# Fitting a helical minibinder to a phosphate ABC transporter substrate-binding protein

The surface in question lies on a phosphate ABC transporter substrate-binding protein from Pseudomonadota. It comprises a glycine-rich loop near the N-terminus, a largely hydrophobic strand near the C-terminus, and the short helices and loops around them. The binder was a 65-residue, two-helix miniprotein.

Target sequence: MATIASAGSIAVITGADGKGVGVSKDEIANIYLGNSSTYGNDITANPVDHSTGSATRKKFLKAVIGKSEQDFARHWSTRRFSGRGNPPKQLSGDSAVKRWVAENPDAIGYIDGKSMDKTVKLLLIIP

Starting binder: EEEEEEEEEYRKQRSILRENFRAFFKFFSENGDVDERLERLLREQLEELEEEIEALRRRARRRRQ

Predicted starting complex, target first:
């Protein structure tokens, strides 16, 4: 039996012309939780998310943030109720995320690693 | 001074990316397939980062003279 199911990596990305060159998992987690709006040397980070229910999103939330989709929604519900911001914008699929970050230099997103190409720049790869 | 701090931050970010890249490919080389295309893209990105760091070093040297 081939071990094919284990190839699902997650690539955290920005645009090819973005200022970032790398980011830690903790920094990404803080950005998506709304605890920070920058990484590295004050590089602006505007996060974009995948649609609720997507396999890529569930993997990212668990691996990077340590939360289920339900817990992530609860986190943001509390913050939004308190006037402390809005959850990241949701896009449908890797192509939409890649296009968005390529067109918006301050944006940061994530995709399946197999969807990487030269239109975007890698900040972090998660096995 | 600011360019030296910027170069240091670039080096930190590069180090994070290289270490993550090594861990990722070591894990998948032992347990599954590694996409040759993805490996090539990551290598190219690291090379571009190296060029950016060298450019910062050249700028820092010029400012001191």
């Amino acid at each position: 039996m081939a071990t094919i199911a284990s190839a699902g990596s997650i690539a955290v990305i920005t645009g090819a012309d973005g200022k970032g060159v790398g980011v830690s998992k903790d920094e990404i987690a803080n950005i998506y939780l709304g605890n920070s709006s920058t990484y590295g040397n004050d590089i602006t980070a505007n996060p974009v998310d995948h649609s609720t229910g997507s396999a890529t999103r569930k993997k990212f939330l668990k691996a990077v943030i340590g939360k289920s989709e339900q817990d992530f929604a609860r986190h943001w519900s509390t913050r939004r109720f308190s006037g402390r911001g809005n959850p990241p914008k949701q896009l449908s699929g890797d192509s939409a995320v890649k296009r968005w970050v390529a067109e918006n230099p301050d944006a940061i997103g994530y995709i399946d690693g197999k969807s990487m190409d030269k239109t975007v720049k890698l900040l972090l790869i998660i096995p | 001074e600011e360019e030296e701090e910027e170069e240091e931050e670039y080096r930190k970010q590069r180090s994070i990316l290289r270490e993550n890249f090594r861990a990722f490919f070591k894990f998948f080389s032992e347990n599954g397939d590694v996409d040759e295309r993805l490996e090539r893209l990551l290598r190219e990105q690291l090379e571009e980062l190296e060029e950016e760091i060298e450019a910062l070093r050249r700028r820092a040297r010029r400012r001191r003279q």

All structures and outcomes here were computed, and none was tested in the lab. Each variant was built from the working design, the best so far, and compared with it. Changes always refer to the binder, and target residues are marked as such.

## Q13L/K26E/L42S

Gln13 and Lys26 sat in the first helix and Leu42 in the second. The starting binder had no reliable placement, so their partners were unknown. Predicted binding was reduced. The variant could not be placed either, leaving no contacts to explain the result.

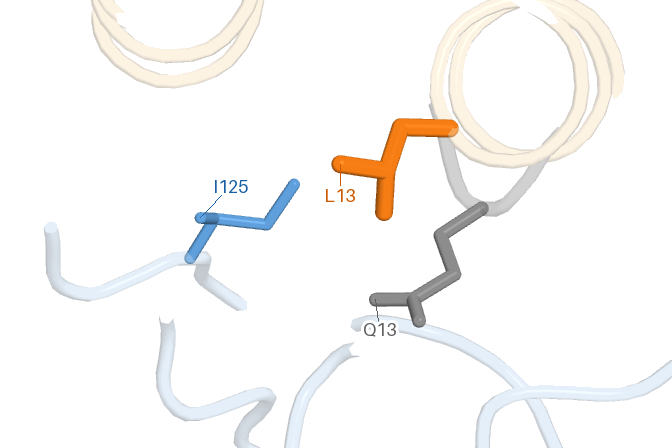
Q13L near target Ile125, with the old side chain gray, the new one orange and target residues blue. Dashes in these pictures mark polar contacts in a single prediction; only those that persist from model to model count as bonds in the text.

## F27Y

This change added a hydroxyl to Phe27, a first-helix residue with no known partner. Predicted binding was improved, and this became the working design. The binder now had a defined pose, with Tyr27 against target Gly8 and Ser9. A ring with a polar tip may suit these small loop residues and their accessible backbone.

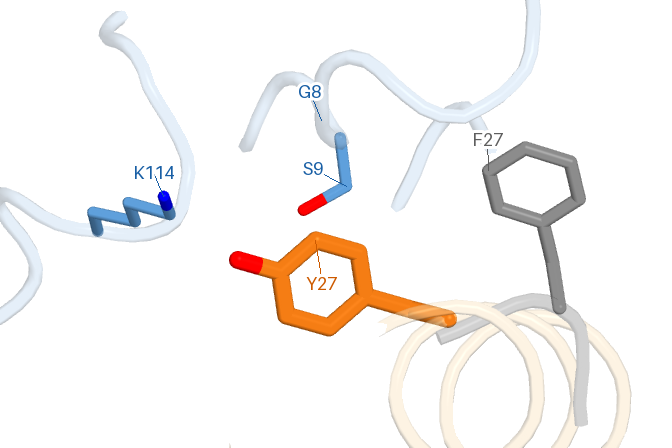
F27Y with target Gly8, Ser9 and Lys114.

## E5R/K12R/I16V

In the first helix, Glu5 had no lasting partner, Lys12 formed a salt bridge with target Glu27, and Ile16 lay on target Gly22, Val23 and Ser24. Computed binding went down, and the pose became uncertain. The smaller valine may have covered the loop less well, though any of the changes could have contributed.

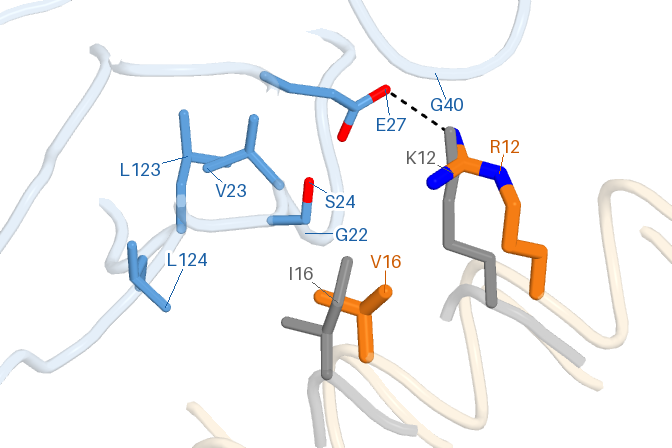
I16V and K12R with target Gly22, Val23, Ser24 and Glu27.

## K12S/I16Q/E52S

Lys12 and Ile16 were replaced again, along with second-helix Glu52, which touched target Val21 and paired with target Lys121. The set was predicted to destabilize the complex severely, and no dependable pose remained. Removing charged partners while making a packing residue polar was probably too costly.

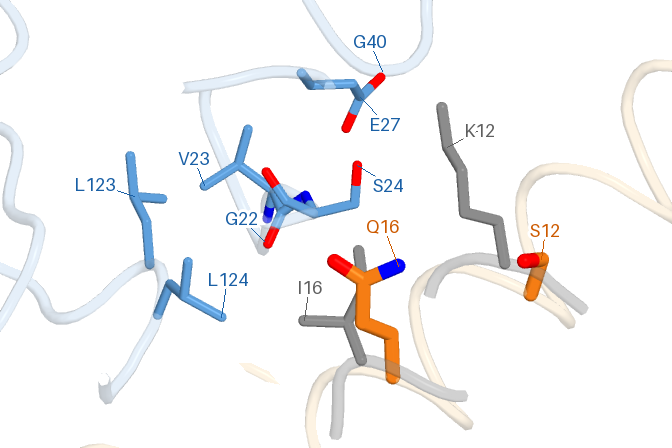
I16Q and K12S with target Gly22, Val23, Ser24 and Glu27.

## Q13L/S15A/N20H

Gln13 rested on target Val21 and Gly22, hydrogen-bonding to the latter's backbone, while Ser15 had no regular contact. Asn20 bonded to the backbone of target Leu123 and Ile125 and touched target Leu124. The variant was inferior by the score and could not be placed reliably. Leucine's side chain cannot hydrogen-bond, which may have mattered at position 13.

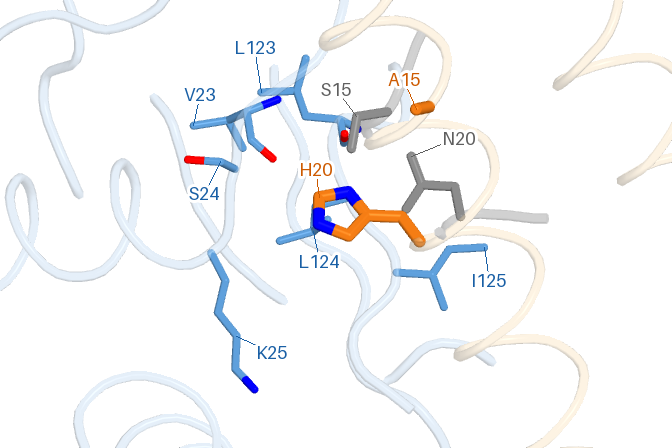
N20H and S15A with target Val23, Leu123, Leu124 and Ile125.

## E52Y

Tyrosine replaced the glutamate that met target Val21 and Lys121. The change was computed to be unfavorable, and the pose was no longer clear. This arrangement of the binder may have depended on the salt bridge, which a neutral ring cannot form.

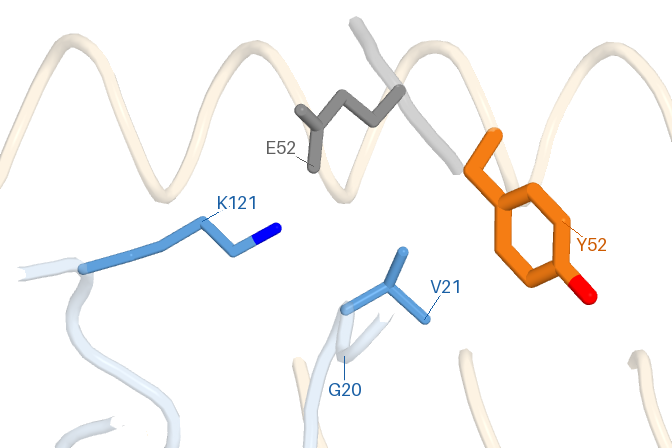
E52Y with target Gly20, Val21 and Lys121.

## N20L/Q45E/L49F

Asn20 bonded to the target's C-terminal strand. In the second helix, Gln45 touched target Met116 and Leu122 and bonded to the backbone of target Val120 and Leu122, while Leu49 lay on target Val21. Computed binding fell sharply, with no trustworthy pose. Lost backbone bonding is a plausible cause, since leucine has no polar group and glutamate lacks glutamine's donor.

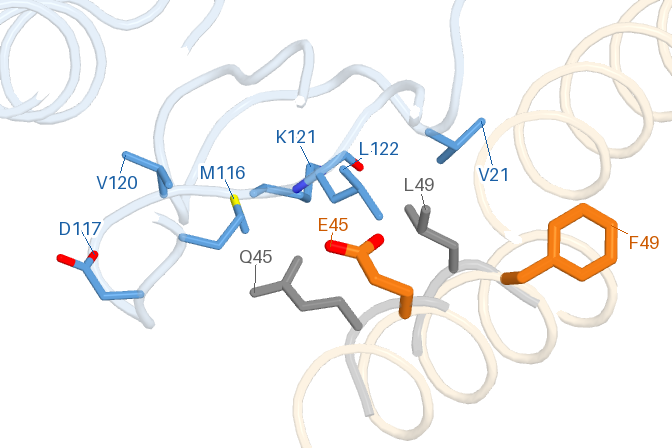
Q45E and L49F with target Val21, Met116, Val120 and Leu122.

## E5R

This variant isolated the charge reversal at Glu5, which had no persistent target contact. Predicted binding was greatly reduced, and the binder lost its defined placement. The contacts do not explain why.

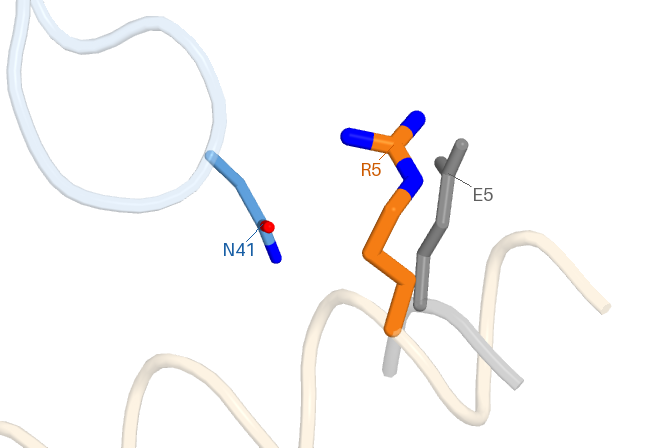
E5R near target Asn41.

## E44R

Glu44, in the second helix, only grazed target Lys118. Reversing its charge was computed to be strongly unfavorable. No reliable pose emerged, but repulsion between the arginine and that lysine is a reasonable guess.

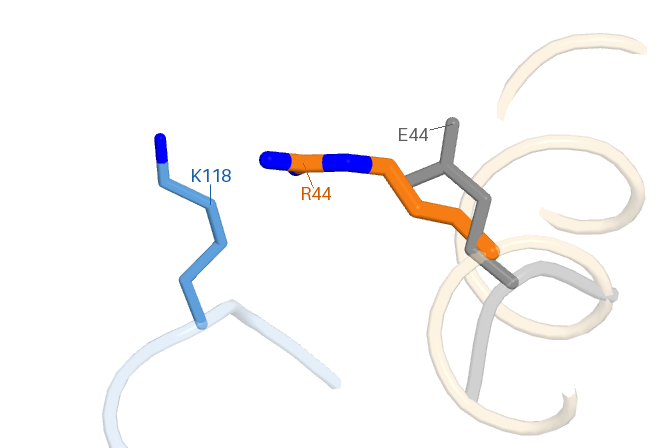
E44R with target Lys118.

## L42D

Leu42 rested against target Met116. With aspartate there, the variant was far inferior by the score and had no settled pose. Burying a carboxylate beside methionine is likely to be expensive, and aspartate also forms helices poorly.

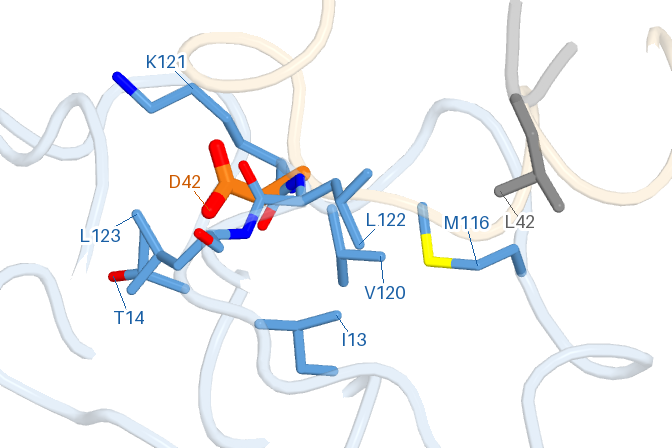
L42D with target Met116, Val120, Leu122 and Leu123.

## K12R/Q45R/A55R

Arginine replaced Lys12, the partner of target Glu27; Gln45, which met target Met116, Val120 and Leu122; and Ala55, which had no steady partner. Predicted binding was reduced. The pose was too uncertain to show which arginine, if any, was chiefly responsible.

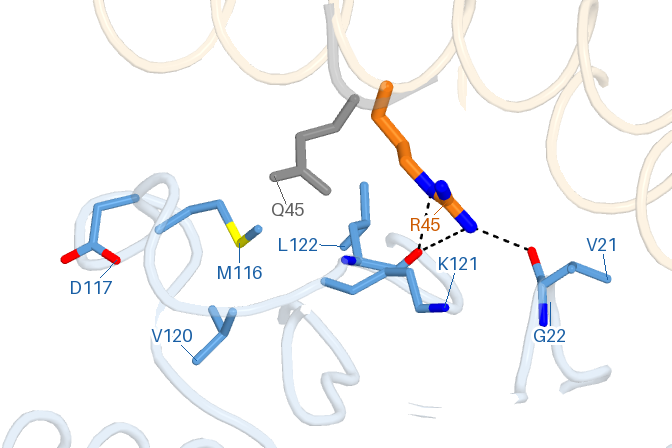
Q45R with target Val21, Met116, Val120 and Leu122.

## N20H/L42S/Q45R

Asn20 and Gln45 bonded to backbone along the target's C-terminal stretch, and Leu42 touched target Met116. Together, the changes were predicted to stabilize the complex, giving a new working design.

The binder shifted. His20 bonded to the backbone of target Val23 and touched target Leu124, while Ser42 only brushed target Leu122 and Ile125. Arg45 lay along target Leu122 and Leu123 and bonded to their backbone and that of target Gly20 and Val21, despite the like charge of target Lys121 nearby. Binder Glu19 gained a bond to the backbone of target Lys25, Leu38 moved from target Lys114 to Met116, and Leu46 left the strand.

Arginine's reach and multiple donors probably helped it span loop and strand. Each change had already appeared in an unsuccessful variant, however, and none can be credited alone.

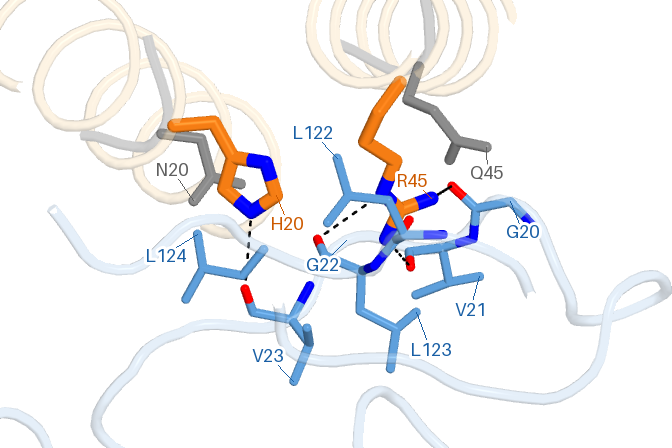
Q45R and N20H with target Gly20, Val21, Val23, Leu122, Leu123 and Leu124.

## L49M

In the shifted pose, Leu49 merely skimmed target Gly20, Val21 and Gly22. Methionine sent computed binding steeply down and left the placement uncertain. So light a contact does not account for the size of the drop.

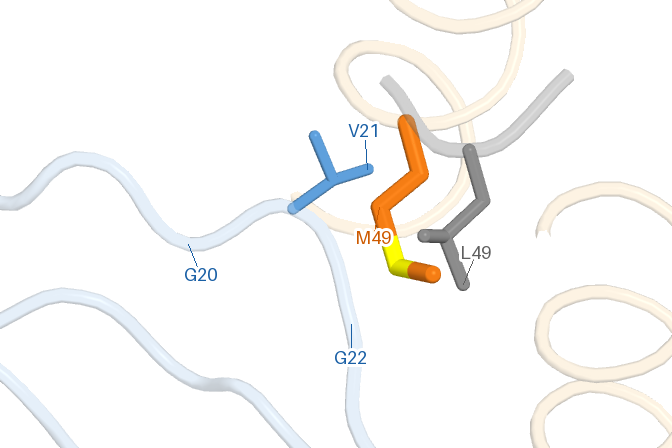
L49M with target Gly20, Val21 and Gly22.

## K12R/L49M

Lys12 still paired with target Glu27, and Leu49 lay at the edge of the glycine-rich loop. Replacing both was computed to be unfavorable. A pose did survive, with Arg12 keeping the salt bridge and Met49 on target Val21. Binder Glu44 gained a salt bridge to target Lys118, but the backbone bonds from Glu19 to target Lys25 and from Arg45 to target Gly20 disappeared, perhaps outweighing the gains.

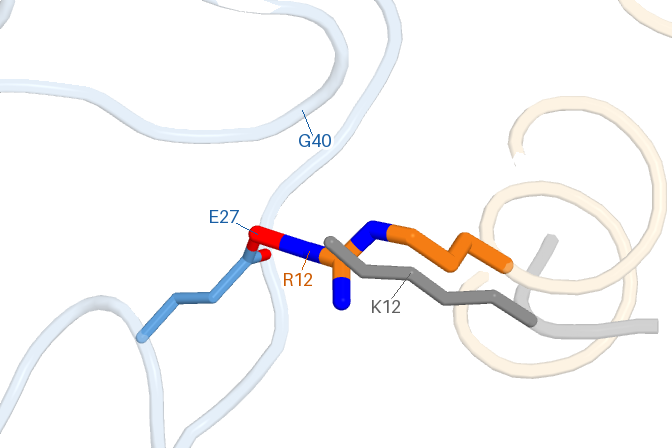
K12R with target Glu27 and Gly40.

## A23L/L41M/L49M

Ala23, in the first helix, touched target Pro127. Leu41, in the second, lay across target Met116, Asp117 and Lys118, and Leu49 skimmed the loop. Predicted binding was much reduced, with no clear pose. Leu41's packing may have been disturbed, but L49M alone had done similar damage.

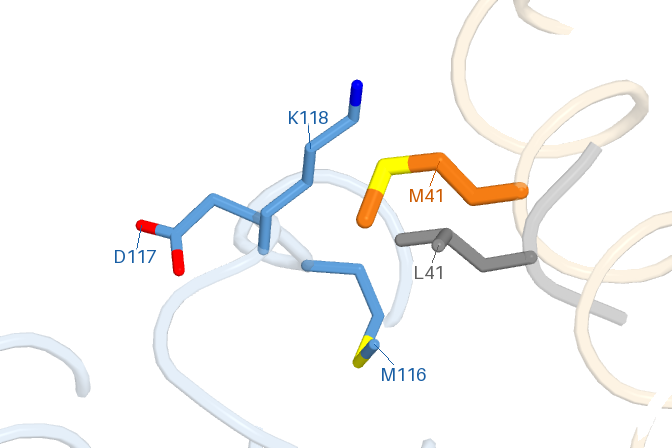
L41M with target Met116, Asp117 and Lys118.

## K12R/A23L/L49M

This variant altered Lys12 opposite target Glu27, Ala23 on target Pro127, and Leu49 beside the loop, leaving Leu41 intact. It was far inferior by the score and could not be placed with confidence. No contacts were available to explain the loss.

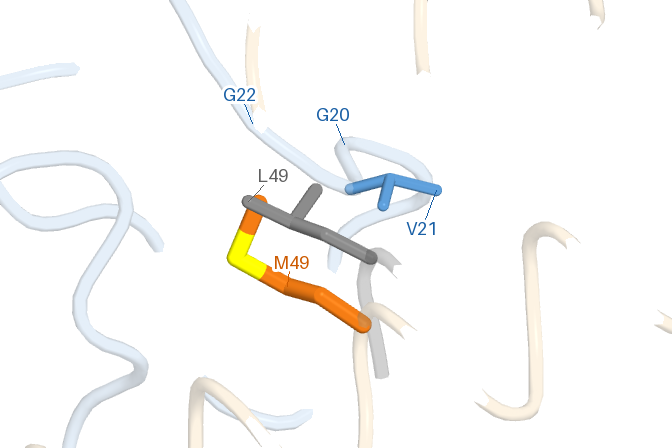
L49M with target Gly20, Val21 and Gly22.

## K12R/K26E/E52Y

Lys12 paired with target Glu27, and Lys26 touched target Pro127. Since the shift, Glu52 had only brushed target Gly20 and Val21. Computed binding went up, and all three changes entered the working design.

Arg12 and Glu26 kept their predecessors' partners, while Tyr52 settled onto target Gly20 and Val21. A flat ring can lie close against glycine, and position 52 no longer had a salt bridge to give up. That could explain the contrast with E52Y alone, although its share of the gain was not isolated.

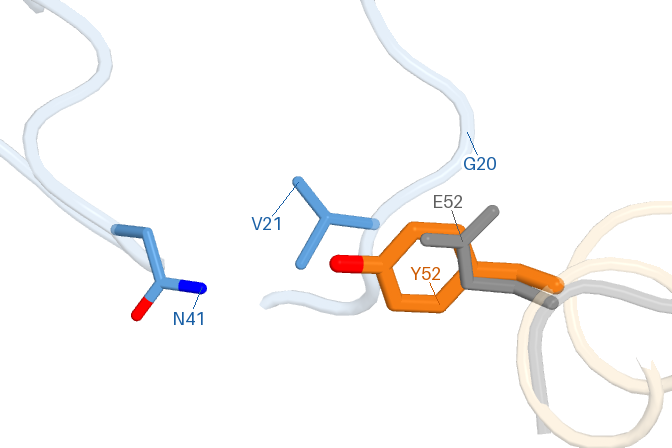
E52Y with target Gly20, Val21 and Asn41.

## A23L/L49M

Ala23 touched target Pro127, and Leu49 made light contact with the loop. Predicted binding was improved, and both changes were kept. Leu23 reached target Lys25 and Leu124 as well as Pro127, and Met49 rested on target Gly22, while binder Phe28 lost contact with target Ile125.

Leucine plausibly filled space that alanine had left open. Yet the same pair had fared very badly alongside K12R before Glu26 and Tyr52 were present, so the benefit appears to depend on the rest of the binder.

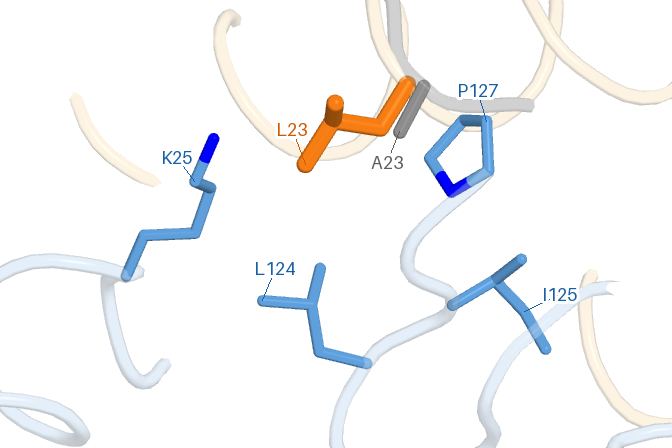
A23L with target Lys25, Leu124, Ile125 and Pro127.

## What this target wants from a binder

That last variant was the best overall, far superior to the start by the score, with a confidently predicted interface.

Final binder: EEEEEEEEEYRRQRSILREHFRLFFEYFSENGDVDERLERLSRERLEEMEEYIEALRRRARRRRQ

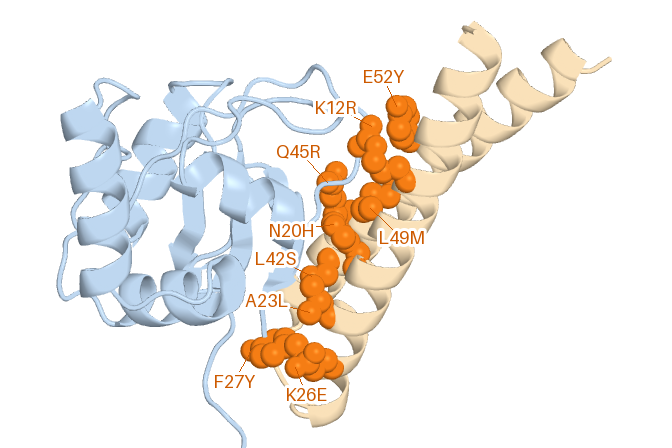
The final complex, with the target pale blue, the binder pale orange and side chains that differ from the start as orange spheres.

The predictions favor hydrogen-bonding side chains facing the target's exposed backbone. Binder Gln13, Glu19 and His20 bonded to target Gly22, Lys25 and Val23, respectively, and Arg45 linked target Val21 and Leu123.

Around these, they favor nonpolar and aromatic packing. Binder Ile16, Met49 and Tyr52 covered the glycine-rich loop, Leu38 and Leu41 met target Met116, and Leu23 and Tyr27 met the target's C-terminal end. Tyr27, which also lay on target Gly8 and Ser9, was the only gain isolated by a single change. The favored charges were a positive residue at binder position 12 for target Glu27 and a negative one at 48 for target Lys121.

The predictions argue against arginine at binder positions 5 and 44 and aspartate at 42, each tested in the earlier pose. Less directly, they discourage a smaller or polar residue at 16 and leucine at 13 or 20. Tyr52 and Met49 were favored only in combination with other changes, so neither should be transferred to another binder without its context.